A nanobody against a cyanobacterial caspase domain

A cysteine in a loop is the most distinctive residue at this site, which also takes in helices and strands. The target is a peptidase C14 caspase domain-containing protein from Cyanophyceae, possibly just one domain of it, and the binder is a nanobody. All structures and effects on binding here are a prediction model's plausible guesses, and none has been measured.

Target sequence: MPKPAPKKVALLIGVSEYKEGLPPLPAAPNDVEAMRRVLQDPNLGGFDVVERLLNPDPIAMQDAIEKLFAECQKDDLALLFFSGHGITDDNGRLFLTTRLTNEKRFKATSVPASFVHDVMNESDCQRQVVILDCCYSGAFKEGWQARSASTIAILNDS

Starting nanobody: QVQLQESGGGLVQAGGSLRLSCAASGRTFSNIAVGWFRQAPGKEREFVTAIIVFIGFENYADSVKGRFTISRDNAKNTAYLQMNSLKPEDTAVYYCAGLFLFRHGPDPGDFYWGQGTQVTVSS

Modelled complex:
Amino acid sequence: MPKPAPKKVALLIGVSEYKEGLPPLPAAPNDVEAMRRVLQDPNLGGFDVVERLLNPDPIAMQDAIEKLFAECQKDDLALLFFSGHGITDDNGRLFLTTRLTNEKRFKATSVPASFVHDVMNESDCQRQVVILDCCYSGAFKEGWQARSASTIAILNDS
Amino acid sequence: QVQLQESGGGLVQAGGSLRLSCAASGRTFSNIAVGWFRQAPGKEREFVTAIIVFIGFENYADSVKGRFTISRDNAKNTAYLQMNSLKPEDTAVYYCAGLFLFRHGPDPGDFYWGQGTQVTVSS
Repeated sequence: MPKPAPKKVALLIGVSEYKEGLPPLPAAPNDVEAMRRVLQDPNLGGFDVVERLLNPDPIAMQDAIEKLFAECQKDDLALLFFSGHGITDDNGRLFLTTRLTNEKRFKATSVPASFVHDVMNESDCQRQVVILDCCYSGAFKEGWQARSASTIAILNDS
Repeated sequence: QVQLQESGGGLVQAGGSLRLSCAASGRTFSNIAVGWFRQAPGKEREFVTAIIVFIGFENYADSVKGRFTISRDNAKNTAYLQMNSLKPEDTAVYYCAGLFLFRHGPDPGDFYWGQGTQVTVSS
């Protein structure tokens, strides 16, 4: 029997509401929707699965990111899009904020880029794309030794 | 917020070539996708080609595969459509369109369309 064709799978995360004091980002849900329309259109992206995740807490965000990369096989394409605030620590390492991010305890209330690195490196997927629309997104690669070639696109570079 | 301006259309003999340009201008933006559509007289607008910028994925309508090529110059915020081996049935108004996200500020991303440029291929 013929082997199934490779899949293209995307997770689109938008954080627009911040319960612990960060300023809201009202454009994030619309940017997620616009990205979804392009990726799902068979003439454009032709993605097989496009999941949206709006205003997650840290556990929900980590679970969805791990699922994205864990469920893709060698020849699949996995795409992560994040729109929200980014925070760096004193060592320049990036943290992706959640709706529960507390600036004083952002390490405990955000998702570190190192978590994303780990799940990307543990994945069988060889085609990985990360698109970041947040401040400090140029810091995504700090401390990362990537196992496979990945495409990182920085949309909001400050 | 973004203005797209096509250029390079005109009259050309069958078998000839044209290159269309689509220049994007406006507020600070990131271009996620750009494509070309066309509309012949009395027909609905149809997809010609598009590229998803970050993954480099190009798609072409069957009617233009092997004859048309999409490309981009990121430094100029300009997309191109190289049209070779033109046929009379390629006669149409050609539109560029793209998805743009805005960097700073609260403005949501959106699709934008150009005004169109006429391509006429004579037999």

Numbering runs straight along each chain, without an antibody scheme. All mutations are in the binder's three variable loops, CDR1 to CDR3. Each mutant is compared with the parent, the best design so far, and its mutations are carried forward only if it becomes the new parent.

What happens with I52Q in CDR2 and L101A in CDR3? The pair is predicted to diminish binding sharply. In the parent, Ile52 rests on the target's Leu44 and Gly45, and Leu101 on its Asp31 and Phe81. The mutant cannot be placed reliably, so there are no new contacts to read. Glutamine adds polarity and alanine removes bulk, and either might spoil a hydrophobic contact.

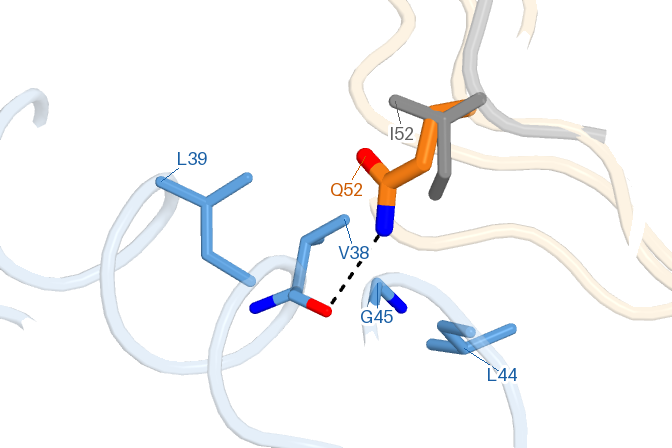
I52Q beside target Val38, Leu39, Leu44 and Gly45, with the old side chain gray, the new one orange and target residues blue. In every panel, a dashed line is a polar contact in that particular model; the text counts only contacts that most of the models share.

How does CDR3 take L99I with H104E? Predicted binding hardly moves. Leu99 lies against the target's helical Ala34 and Val38. Isoleucine keeps only Val38, but the binder's Ile32 picks up Ala34, which may compensate. Neither histidine nor glutamate at 104 makes a lasting contact.

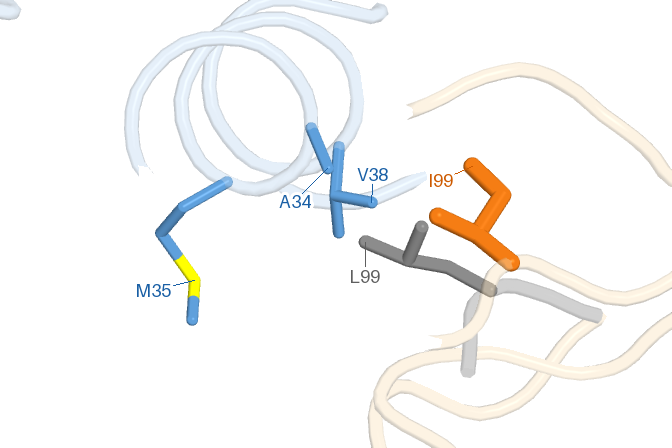
L99I beside target Ala34, Met35 and Val38.

What does F29S do in CDR1? It leaves predicted binding about where it was. Neither the phenylalanine nor the serine touches the target consistently, which probably explains why so large a change in size matters so little.

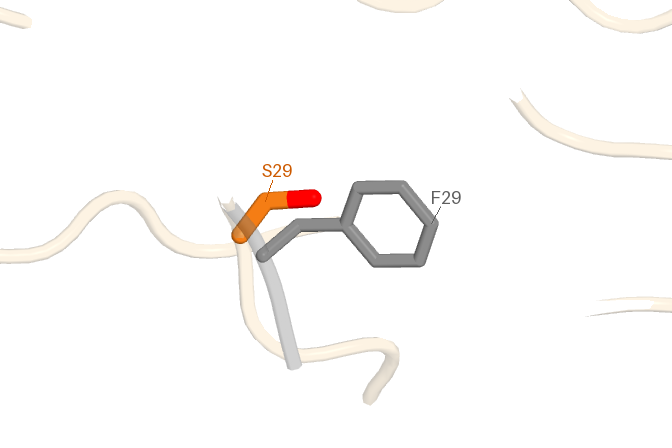
F29S, with no target residue near enough to draw.

What about two tyrosines, I32Y in CDR1 and P108Y in CDR3? Together they are predicted to diminish binding greatly. Tyr32 still meets the target's Met35, as isoleucine did, but position 108 moves from target Asn30 to Arg37. The whole binder shifts, with Leu99 losing target Ala34 and Leu101 losing target Asp31. Added bulk or the loss of proline's rigidity could unseat the loops, and we cannot tell which mutation is responsible.

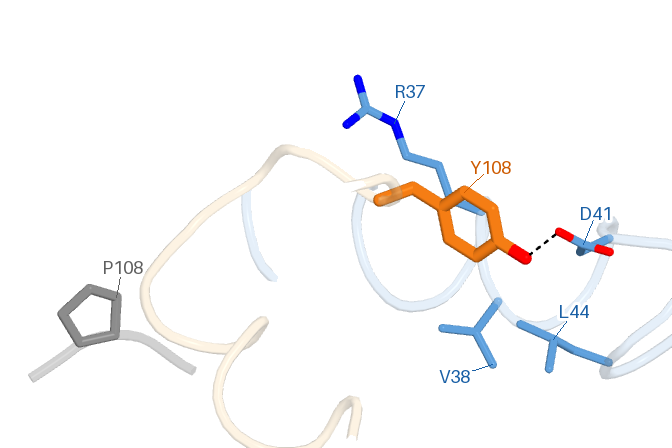
P108Y beside target Arg37, Val38, Asp41 and Leu44, with the old binder laid onto the new pose.

Do R103I and D107E, both in CDR3, make a difference? The predicted effect is negligible. Arg103 hydrogen-bonds to the backbone of target Leu155, whereas isoleucine leans on Leu155 and Asn156, apparently an even trade. Position 107 only grazes target Ala27 with either acid.

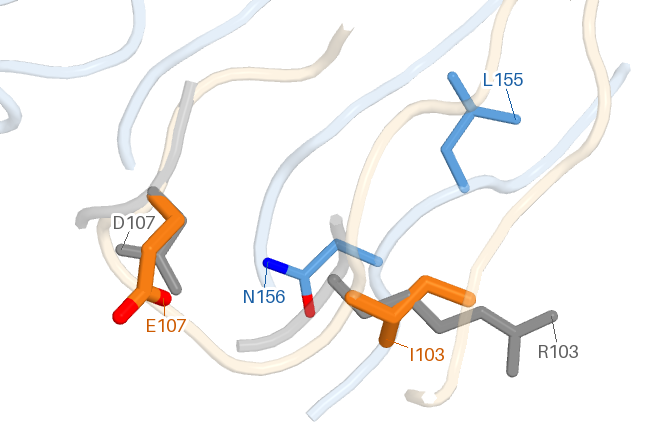
R103I and D107E, with target Leu155 and Asn156.

And two methionines, S30M in CDR1 and D107M in CDR3? Binding is predicted to stay much the same. Ser30 also hydrogen-bonds to the backbone of target Leu155, and methionine exchanges that for contact with target Ile131 and Asn156. The binder's Phe54 gains target Leu79, while its Ile55 loses target Val129. Met107 still just brushes target Ala27, so a charge seems unnecessary there.

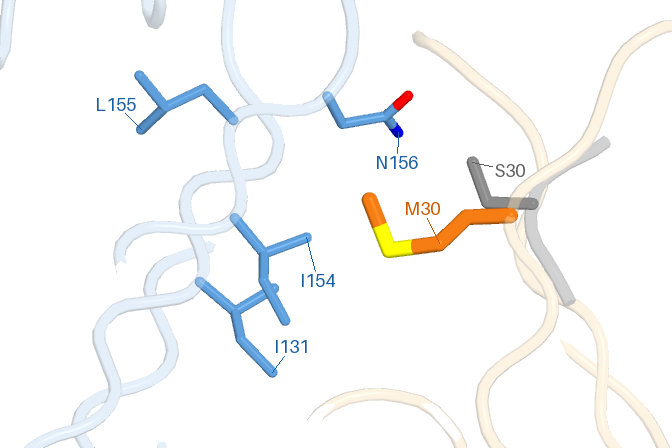
S30M beside target Ile131, Ile154, Leu155 and Asn156.

Where do S30L and the CDR2 mutation N59V lead? This mutant is predicted to diminish binding. Leu30 touches target Leu155 without serine's hydrogen bond. Asn59 both contacts target Asn43 and bonds to its backbone, whereas valine only sits against Asn43 and Leu44. New contacts, from binder Phe57 to target Lys8 and from binder Arg103 to the backbone of target Cys134, do not offset the change. Since the preceding mutant tolerates losing Ser30's bond, suspicion falls on position 59, though this pair cannot settle it.

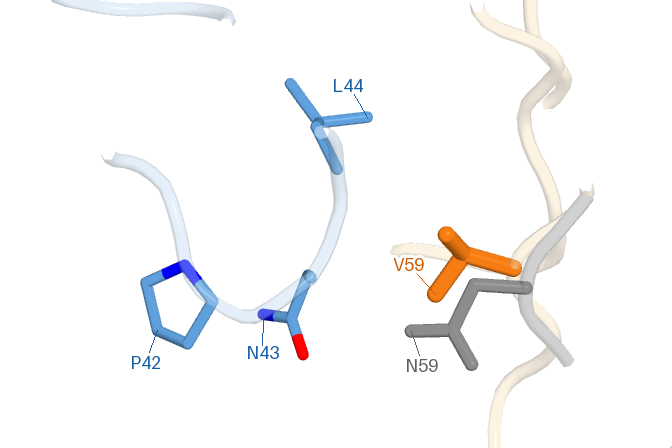
N59V beside target Pro42, Asn43 and Leu44.

What comes of adding a hydroxyl in CDR2 with F54Y? The prediction is essentially unchanged. The ring leaves target Ile131 for Ala153 and Leu155, so it seems to have more than one acceptable hydrophobic resting place.

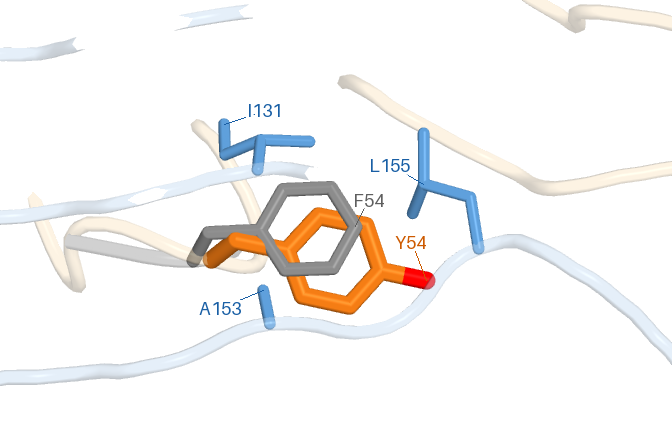
F54Y beside target Ile131, Ala153 and Leu155.

How does R103F fare? It is predicted to have little effect on binding. Like isoleucine earlier, phenylalanine replaces arginine's backbone hydrogen bond with packing against target Leu155 and Asn156. This suggests that neither that bond nor the positive charge is essential.

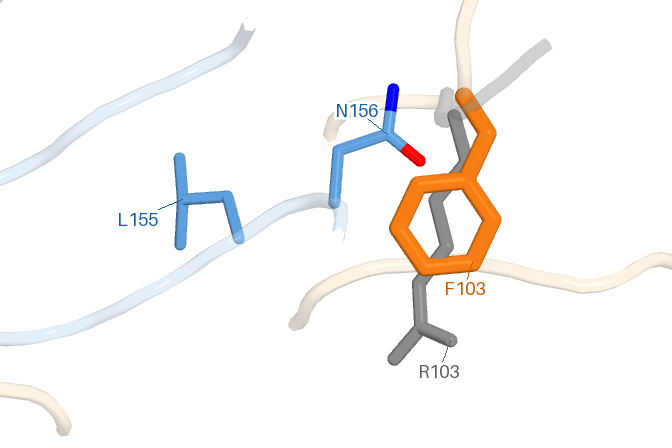
R103F beside target Leu155 and Asn156.

What follows from F54L with L101Y? A steep fall in binding is predicted. Leu54 touches target Leu155 where phenylalanine touched Ile131. Tyr101 hydrogen-bonds to target Asp31 and Asp133 and lies against Asp31 and Leu155, but gives up leucine's contact with Phe81. The binder's Phe57 also gains target Phe47. Extra hydrogen bonds are therefore no guarantee. Tyrosine may fit poorly where leucine sat, although losing the ring at 54 could also be to blame.

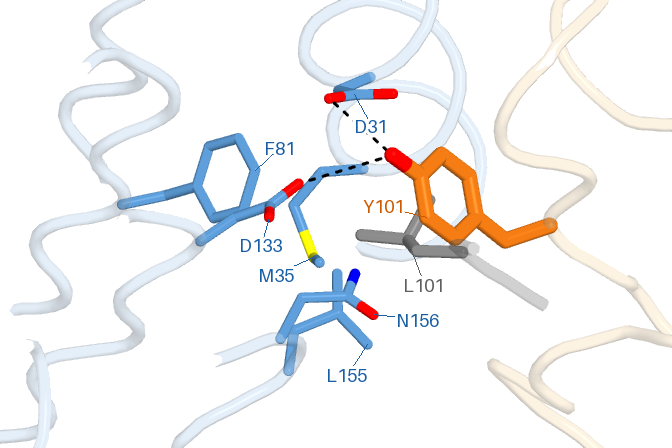
L101Y beside target Asp31, Met35, Phe81, Asp133, Leu155 and Asn156.

What does F57Q do in CDR2? It is predicted to boost binding, and this mutant becomes the parent. Phenylalanine only skims target Lys8, Leu44 and Gly45. Glutamine hydrogen-bonds to Lys8 and to the backbone of Leu44 and Gly45. An amide can both accept and donate hydrogen bonds, so it plausibly suits a lysine beside an exposed loop backbone better than a nonpolar ring does. Other binder residues gain too: Ile55 reaches target Leu77, Asn59 bonds to the backbone of target Leu44, and Leu99 meets target Met35.

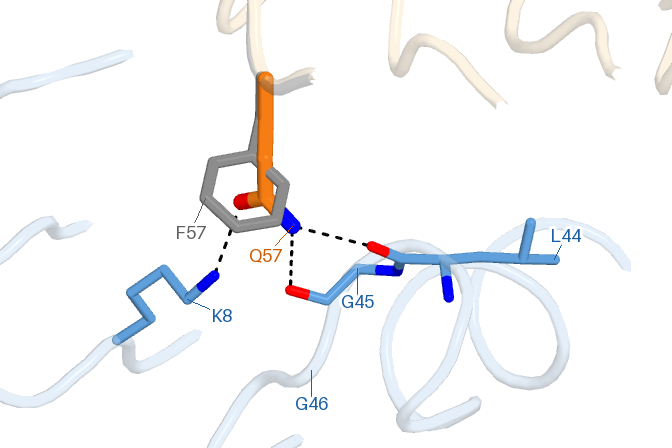
F57Q beside target Lys8, Leu44, Gly45 and Gly46.

Does trimming a carbon with I32V matter? Predicted binding holds roughly steady. Ile32 now touches target Met35 and Leu155, and valine keeps Met35, perhaps the more important partner. Elsewhere, binder Arg103 gains a bond to the backbone of target Asp157, while binder His104 loses a contact it has in this parent with target Asn156.

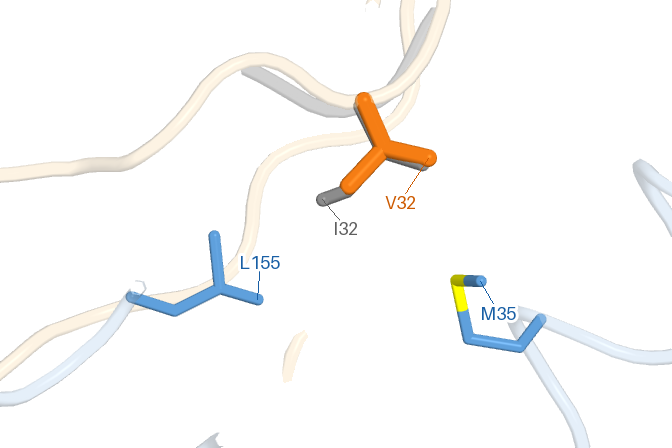
I32V beside target Met35 and Leu155.

What happens when N59D is paired with D110Y in CDR3? The combination is predicted to diminish binding severely. In the parent, Asn59 bonds to the backbone of target Asn43 and Leu44, while Asp110 scarcely reaches target Arg37. No dependable pose emerges for the mutant. Aspartate has asparagine's shape but lacks its donor group and would repel backbone carbonyls. That is a plausible cause, though Tyr110 may contribute.

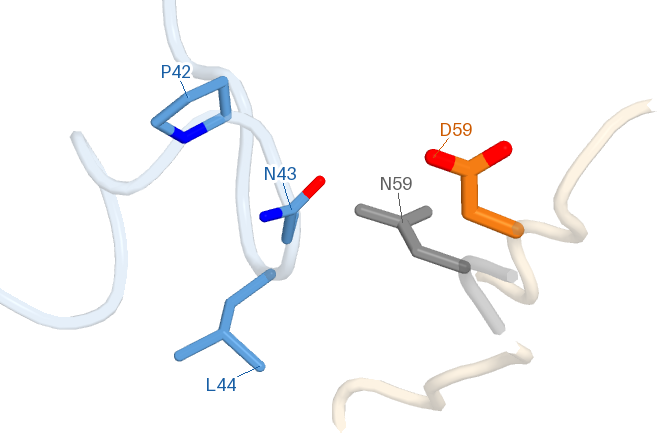
N59D beside target Pro42, Asn43 and Leu44.

What of N59I on its own? It is predicted to diminish binding by a wide margin. Isoleucine touches target Leu44 but makes none of asparagine's hydrogen bonds. Neighbouring contacts go too: the binder's framework Phe47 loses target Asn43, its Ile52 loses Gly45, and its Ile55 loses Leu77. This mutant isolates position 59, and the valine and aspartate mutants fit the same inference, that the amide holds CDR2 against this target loop.

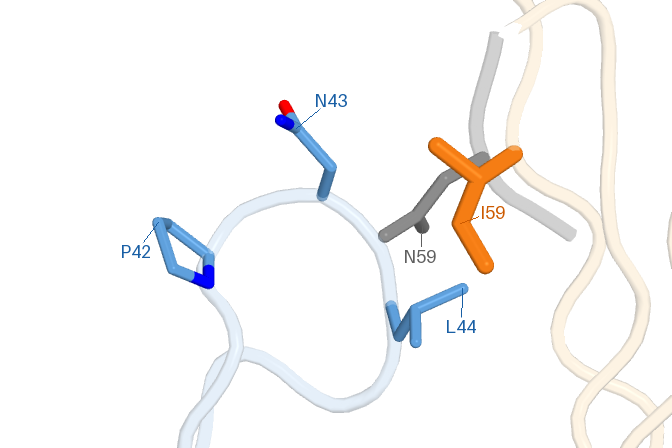
N59I beside target Pro42, Asn43 and Leu44.

How does the isomer swap L101I turn out? It is about neutral for predicted binding. Isoleucine keeps target Asp31 and Phe81, although both it and binder Leu99 lose touch with target Met35. Set beside the alanine and tyrosine mutants, this suggests a preference for a medium aliphatic side chain, with the caution that each of those carries a second mutation.

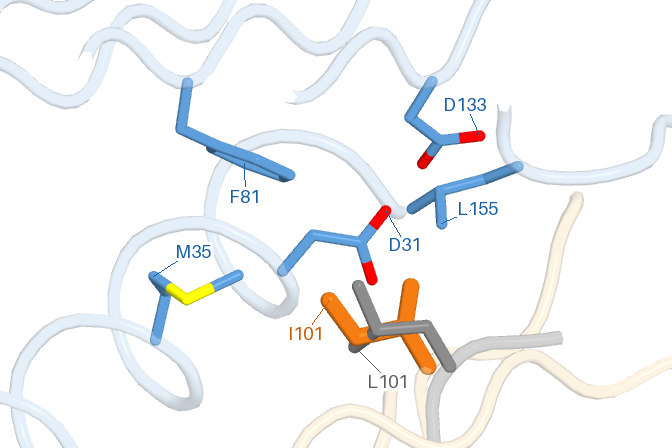
L101I beside target Asp31, Met35, Phe81, Asp133 and Leu155.

What do F29S and A33V do together in CDR1? They are predicted to boost binding, and the mutant becomes the parent. Position 29 again has no stable contact. Ala33 is only just within reach of target Val38 in the outgoing parent, and valine's extra methyl groups settle against it, while binder His104 loses target Asn156. Because F29S alone changes little in the starting design, closer hydrophobic packing by Val33 is the likelier cause, though A33V is never tried alone.

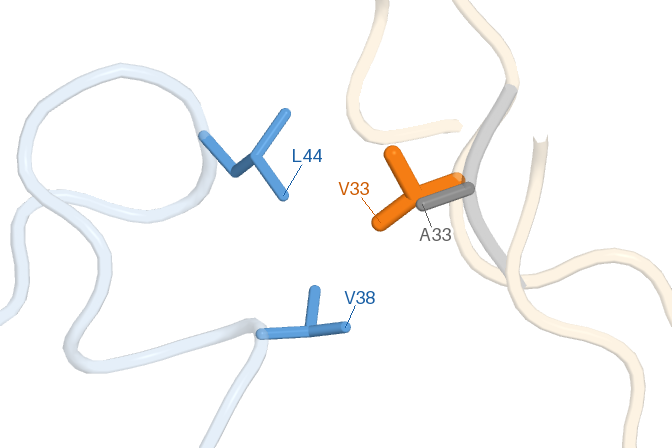
A33V beside target Val38 and Leu44.

The best design overall carries F29S, A33V and F57Q. It is predicted to bind better than the start, and its interface is modelled with confidence.

Final nanobody: QVQLQESGGGLVQAGGSLRLSCAASGRTSSNIVVGWFRQAPGKEREFVTAIIVFIGQENYADSVKGRFTISRDNAKNTAYLQMNSLKPEDTAVYYCAGLFLFRHGPDPGDFYWGQGTQVTVSS

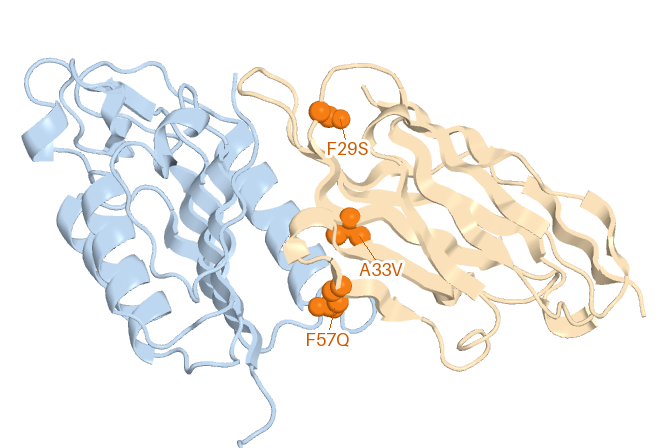
The final complex, with the target pale blue, the binder pale orange and the side chains that differ from the start as orange spheres.

So what does this target want from a binder? Along its loop from Asn43 to Gly45, the predictions favor amides: Asn59 for the backbone, and Gln57 for both the backbone and target Lys8. Hydrophobic binder residues surround them, with Phe47 and Ile52 on that loop and Ile55 on the target's Phe47 and Leu77.

On the target's helix from Asn30 to Val38, the predictions favor modest aliphatic side chains: isoleucine or valine at binder position 32, valine at 33, and leucine or isoleucine at 99 and 101, with 101 also reaching target Phe81. The binder's Pro108, Gly109 and Phe111 complete that face. Its His104 ends up against target Leu25, Gly84, Asp133 and Cys134, but no mutant tests that arrangement. Binder positions 29, 103 and 107 look permissive, and 54 accepts either phenylalanine or tyrosine.

The predictions most clearly disfavor replacing the amide at 59. With less certainty, since these mutations come in pairs, they also disfavor tyrosine at 32, 101 or 108, alanine at 101 and glutamine at 52.